Fitting a helical binder to an exposed β-sheet

A protein binding the face of a β-sheet has to cover low nonpolar side chains while accommodating the charged and polar groups among them. Burying the former releases ordered water, but burying the latter costs energy unless they find new partners. The site on this target, an enoyl-ACP reductase-like protein from Nocardia, presents both kinds of group. The structures and binding effects described here all come from computation, not experiment.

Target sequence: MTTMRGVCEHTEGKHFTVNAIDPGAGLRRAFDGKLFEEVPPFTVLGAQIQAPDLDALHGACTFTGTVGPQQLSMVFDSATRISGHIVPALDREWALAGEGYWRAEF

Starting binder sequence: MASEDERFDRVLKEAYELAERGGERARARVRRAAEGLPPAERRSVEEFVDSLRDEDRRFLLEVLRRVRRRRRRR

Backbone model:
Amino acid sequence: MTTMRGVCEHTEGKHFTVNAIDPGAGLRRAFDGKLFEEVPPFTVLGAQIQAPDLDALHGACTFTGTVGPQQLSMVFDSATRISGHIVPALDREWALAGEGYWRAEF
Amino acid sequence: MASEDERFDRVLKEAYELAERGGERARARVRRAAEGLPPAERRSVEEFVDSLRDEDRRFLLEVLRRVRRRRRRR
């Protein structure tokens, strides 16, 4: 079980990113992905990323979840989970689904 | 009293300064700016700030810069 902290960001279009760190271990991971459907912009500055192990944060992944009204909750096909409070709040709950790629940063 | 957008923009500004300069003074500024956020968001931001090491700051700098630009505040 690996827990990291990070920033989730969706500003425009379907682009969705996560930049995660585990400062105690010096670990960094980045996810670059796309949503299958558009949702309003949102940011989570202090997201919690919980993975079964570091191998789960590597390579191609798909994800599903929800965002709004006040929080993000999502799970990857690797069993990695991401949660956190969003800013701005959204007017309702939106479904999230998409795909992308986790990579290690050194 | 600032709007929620203005409060979050202030947090982002201070987080960017922390990513650029580092140090305990910059960390304190982010924590102070986060006081305007809902308690759960504030706690998450404070945990993030407390766990961020100097060597990790460049990793997040471009993300924080992009988020600030996209919000287009004045």

The 74-residue binder initially touches the target mainly through its third and fourth helices. Helix 3 lies against target L45, H85 and V87, while helix 4 crosses target V7, N19 and I21. Salt bridges reach target R5, E9 and R28. Each candidate is compared with the parent, the best design up to that point.

F8M+R66K is predicted to be deleterious. In the parent, F8 of helix 1 rests on target L45 and V87, and R66 of helix 4 pairs with target E9. The candidate cannot be placed reliably, so its contacts are unknown. Losing either the rigid ring or the broad guanidinium group could be responsible.

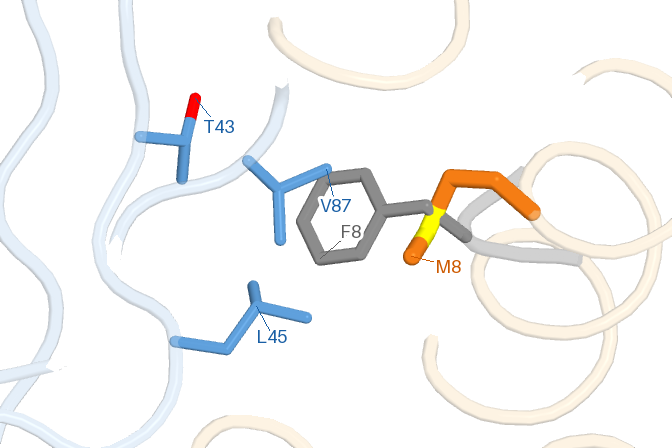
F8M near target T43, L45 and V87, with the old side chain gray, the new one orange and target residues blue. These views use one predicted model apiece and draw its polar contacts as dashes; a bond that most other predictions lack is treated as absent in the text.

V45G+E55L is computed to be strongly unfavorable, again without a trustworthy binding geometry. The parent's V45 touches target L45, and the backbone of its E55 hydrogen-bonds to target R28. Glycine removes a nonpolar side chain and may loosen helix 3, while leucine removes a charge near an arginine. The starting design remains the parent.

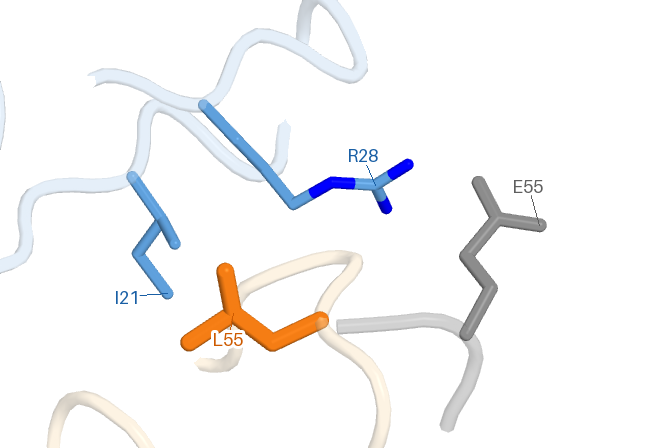
E55L beside target I21 and R28, with the candidate superimposed on the parent's pose.

S44D+R70A is predicted to be strongly beneficial. Binder S44, in helix 3, only grazes target G46, whereas D44 sits against G46 and H85 and hydrogen-bonds to both the backbone and side chain of that histidine. In helix 4, A70 keeps the arginine's contact with target T11 and adds E9. Elsewhere, binder D56 gains a hydrogen bond to the target G24 backbone, while binder R53 leaves target P23. A carboxylate anchoring the sheet's edge is a plausible explanation, although the edits are not tested separately. Both pass into the new parent.

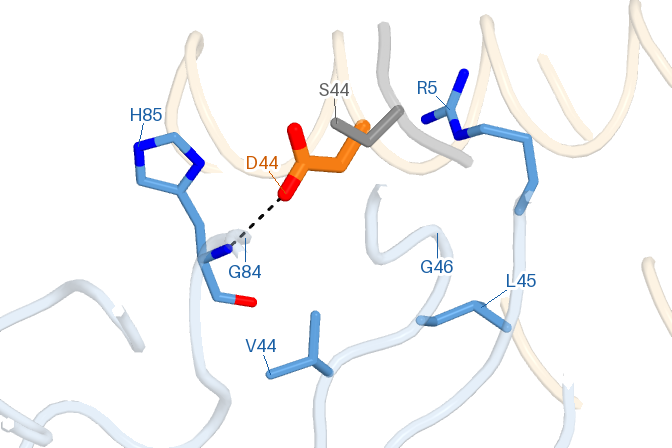
S44D among target R5, V44, L45, G46, G84 and H85.

A40G+E62N is predicted to be neutral, and the parent is kept. At binder position 40, in helix 3, a backbone hydrogen bond to target H85 replaces the alanine's packing. In helix 4, N62 gives up the salt bridge between E62 and target R28. That bridge appears dispensable, unless the two edits offset each other.

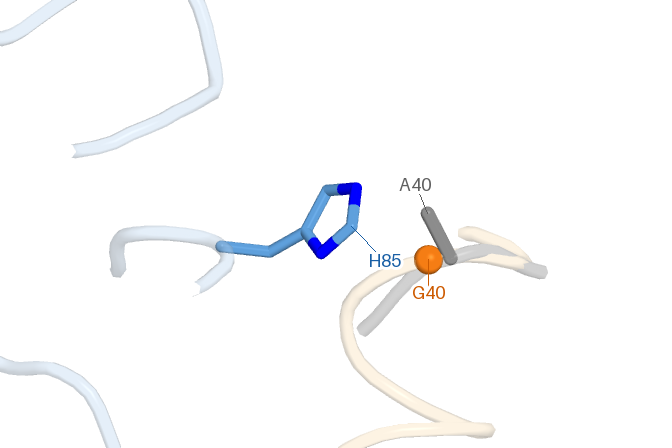
A40G next to target H85.

A40G+F48L is expected to hurt. G40 behaves as before. Binder F48 spreads from helix 3 over target R5, G6, V7, L45 and G46, but leucine reaches only L45 and G46. Since A40G also occurs in a neutral candidate, the lost ring is the likelier cause. Glycines leave a sheet's surface open, which suits a flat aromatic group.

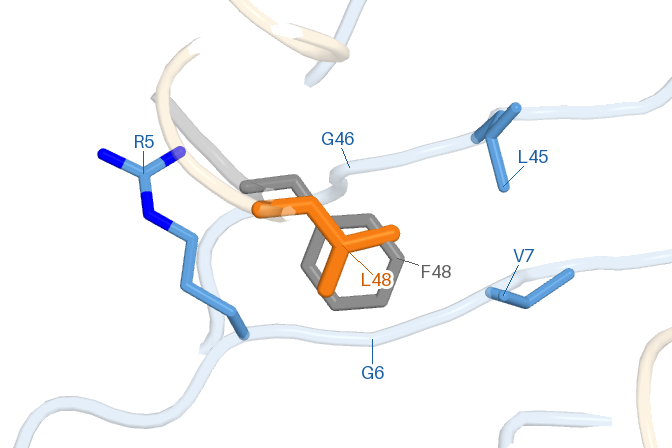
F48L over target R5, G6, V7, L45 and G46.

A40G+L52I is computed to make little difference and is not retained. G40 again bonds to target H85. In the loop before helix 4, L52 leans on target P23, whereas I52 just brushes target I21. This loop position seems to tolerate another aliphatic residue of the same size.

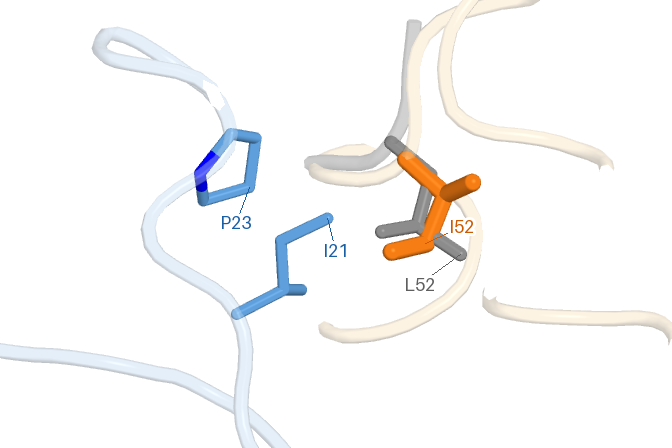
L52I near target I21 and P23.

D56S+E62G is predicted to be strongly deleterious. Binder D56, early in helix 4, touches target I21 and P23 and bonds to the G24 backbone, but serine keeps only the I21 contact. G62 loses the bridge to target R28. Because that bridge seemed dispensable earlier, the shortened side chain at 56 or the flexibility of glycine within a helix is a likelier explanation.

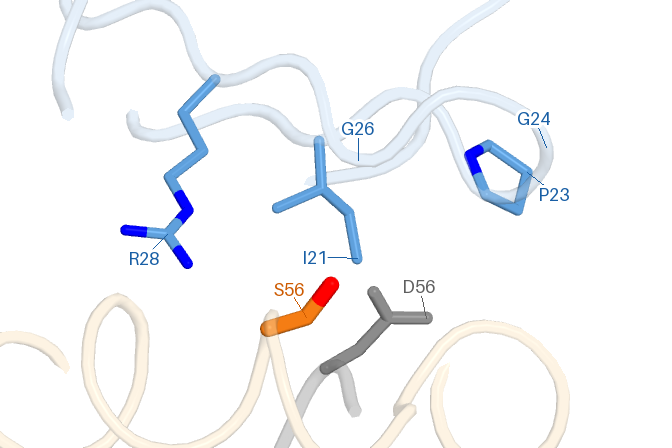
D56S beside target I21, P23, G24, G26 and R28.

V63M+R71H is computed to be very unfavorable. Both edits lie in helix 4. M63 touches target V7 and N19 just as valine does, and H71 keeps the arginine's marginal contact with target V87 while losing that with T43. These small differences do not explain the result, though the longer methionine may displace the helix.

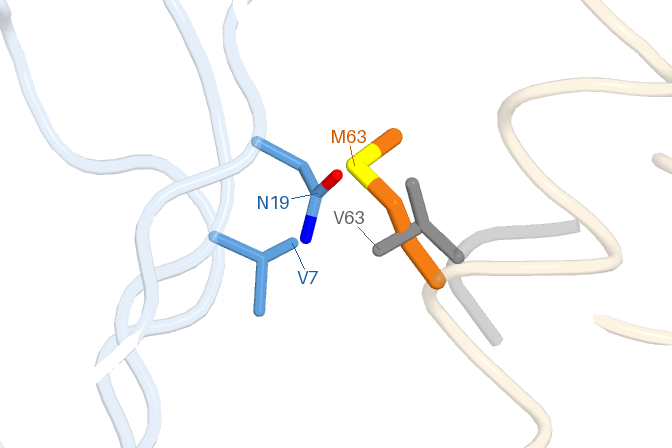
V63M facing target V7 and N19.

F48W+V67M is expected to hurt considerably. Binder W48 still reaches target R5, V7 and G46 but loses G6 and L45. In helix 4, M67 presses against target V7, E9 and T43, which valine only skims. The added bulk may keep the helices from settling onto the sheet.

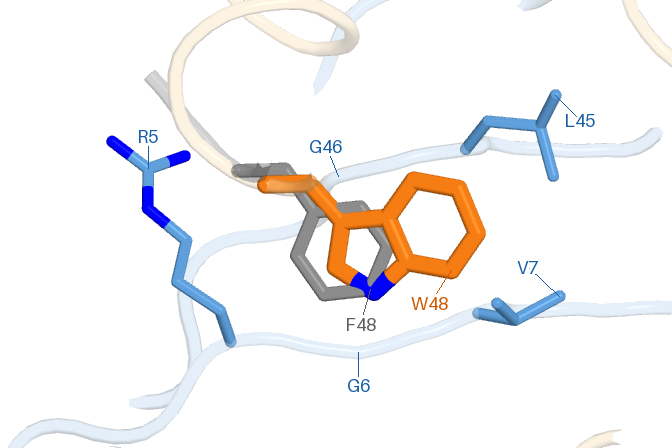
F48W over target R5, G6, V7, L45 and G46.

L52F+E62Q is predicted to be highly deleterious. Binder F52 loses the leucine's contact with target P23, and Q62 loses the bridge to target R28. Neither finds a lasting replacement. Given the neutral candidates containing I52 and N62, the ring may fit the loop poorly, though glutamine could also contribute.

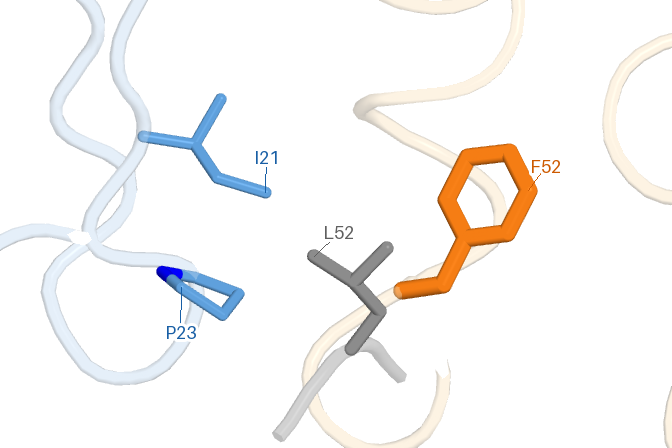
L52F near target I21 and P23.

D44N+E62P is computed to be unfavorable. Binder N44 abandons the aspartate's contacts with target G46 and H85 and hydrogen-bonds to target R5 instead. An amide apparently cannot reproduce the carboxylate's arrangement. However, P62 both loses the bridge to target R28 and puts a helix breaker in helix 4, so the cost cannot be assigned to either edit.

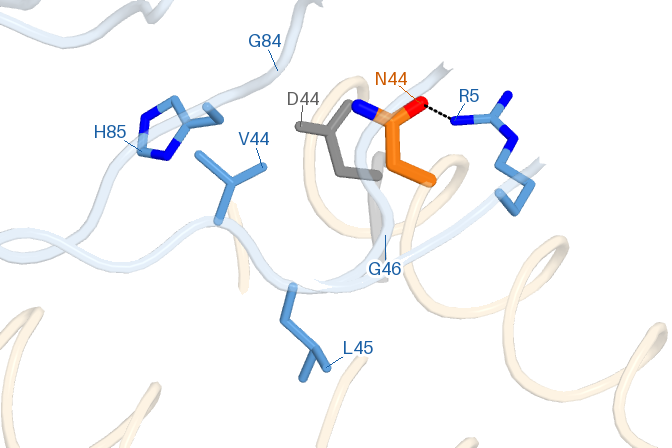
D44N among target R5, V44, L45, G46, G84 and H85.

E41I+E47D is expected to help. In helix 3, I41 touches target H85 and V87 as the glutamate does, while the shorter D47 loses the salt bridge to target R5. Binder R58 also moves near the like-charged target R28. The gain may come from placing a nonpolar side chain against V87, which avoids stripping water from a carboxylate. Both edits are carried forward.

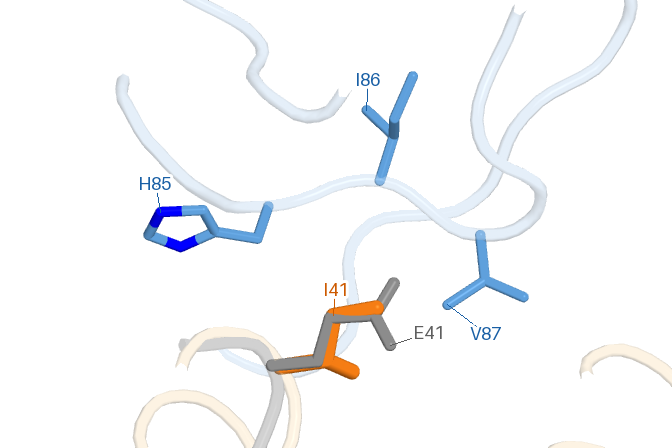
E41I beside target H85, I86 and V87.

V63T+L64A is computed to be strongly unfavorable. Binder T63 exchanges the valine's packing against target V7 and N19 for a hydrogen bond to N19, and A64 loses the leucine's faint contact with target L45. The new bond may not repay the lost nonpolar surface, and alanine may also weaken the binder's own core.

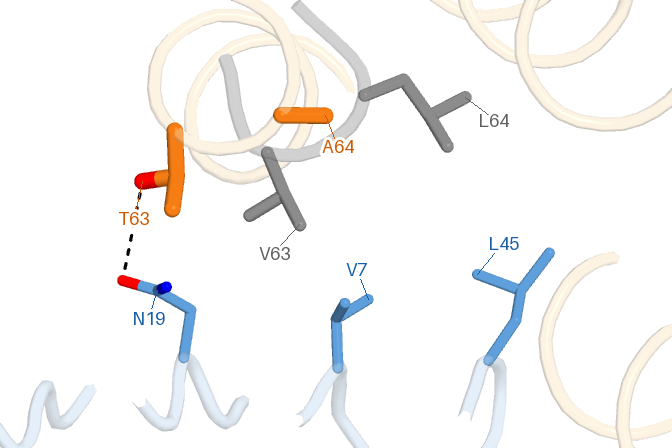
V63T+L64A near target V7, N19 and L45.

V45F+R73Q is predicted to be deleterious by a wide margin. Binder F45 touches target L45 as valine does, but binder F48 loses its contact with that leucine. Near the end of helix 4, Q73 grazes only target E12, where arginine grazes both T11 and E12. The new ring may crowd its neighbor, and the lost positive charge could matter too.

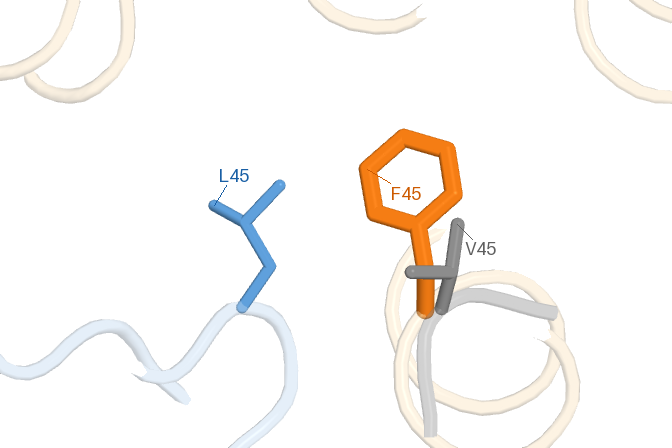
Binder edit V45F facing target L45.

R66Q+V67Y is expected to hurt. In this parent, R66 hydrogen-bonds to target N19 and lies near target R103. Glutamine keeps the bond and removes the like-charge pairing. Binder Y67 rests on target E9 and T43 more fully than valine, but binder D44 loses its contact with target G46 and binder A70 its contact with E9. As with M67, extra bulk may shift the binder.

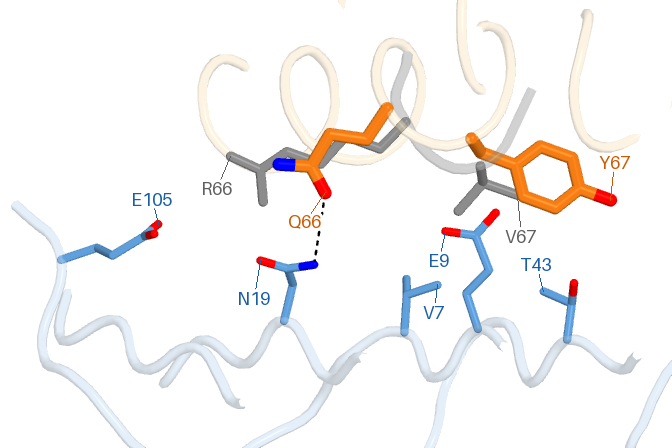
R66Q+V67Y among target V7, E9, N19, T43 and E105.

D56E+R74K is computed to be very unfavorable. Binder E56 keeps the contacts with target I21 and P23 and adds a bond to the G24 backbone, which this parent lacks. The larger change is at the binder's C-terminus. R74 pairs with target E9, lies against P41 and F42, and hydrogen-bonds to the F42 backbone and to T43, whereas lysine merely brushes P41. The loss probably reflects the ability of a guanidinium group to serve several partners at once.

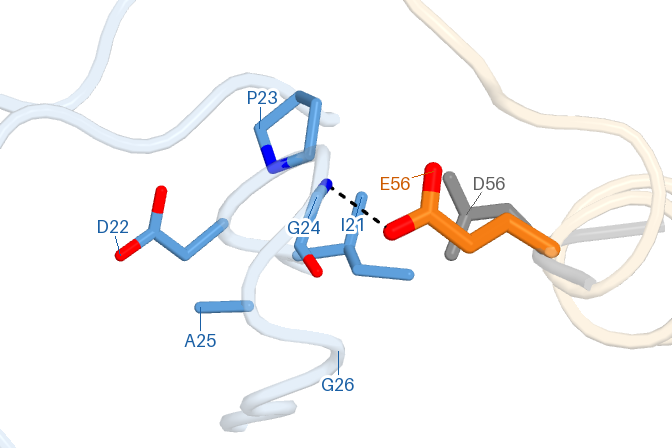
D56E beside target I21, D22, P23, G24, A25 and G26.

E4L+L60M is predicted to be beneficial. In helix 1, L4 settles against target V87, which glutamate only grazes. In helix 4, M60 reaches target V7 and I21, where leucine makes no persistent contact. Binder D47 also forms a salt bridge with target R5, while binder F48 withdraws from R5, G6 and G46. Better coverage of nonpolar side chains by either edit may explain the gain, and both are kept.

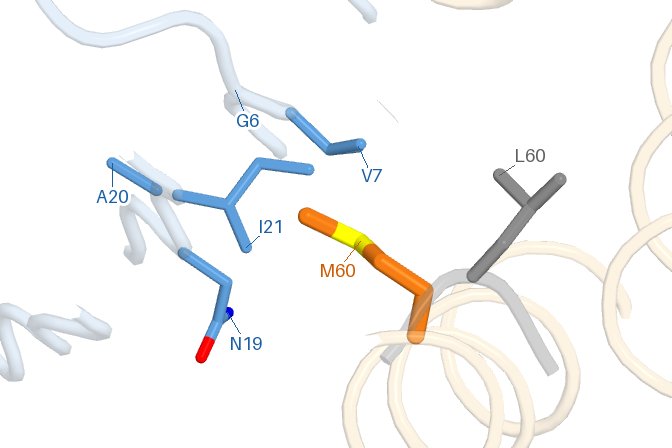
L60M among target G6, V7, N19, A20 and I21.

This candidate, carrying E4L+E41I+S44D+E47D+L60M+R70A, is the best overall. It is predicted to be far better than the start, with a confidently modelled interface.

Final binder sequence: MASLDERFDRVLKEAYELAERGGERARARVRRAAEGLPPAIRRDVEDFVDSLRDEDRRFMLEVLRRVRRARRRR

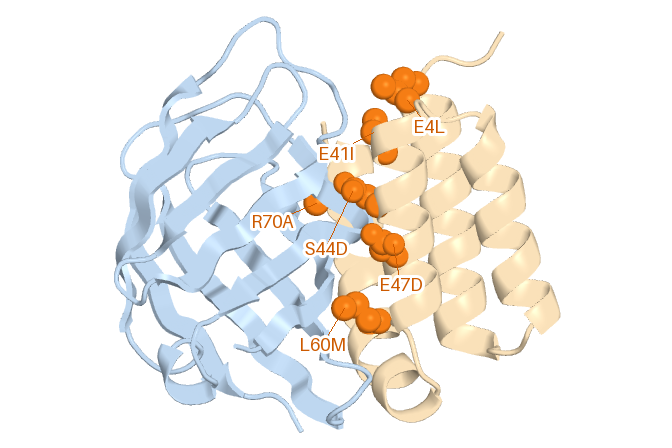
The final complex, with the target pale blue, the binder pale orange and side chains that differ from the start shown as orange spheres.

The predictions favor a binder that covers two nonpolar patches on this target. Binder L4, F8, I41, V45 and F48 cover target L45 and V87, while binder F59, M60 and V63 cover the region of target V7, N19 and I21. Around these patches, the preferred partners are binder D44 for target H85, binder D56 for the region from target P23 to R28, and binder R74 for target E9, F42 and T43. Because edits come in pairs, these individual preferences remain inferences.

The predictions argue against enlarging the binder's valines at 45, 63 and 67, shrinking or enlarging its F48, placing a ring at 52, or putting glycine or proline in helix 4. Seemingly conservative exchanges of D44, D56 and R74 also occur only in candidates computed to be unfavorable, which suggests that the shape of each polar group matters as well as its charge.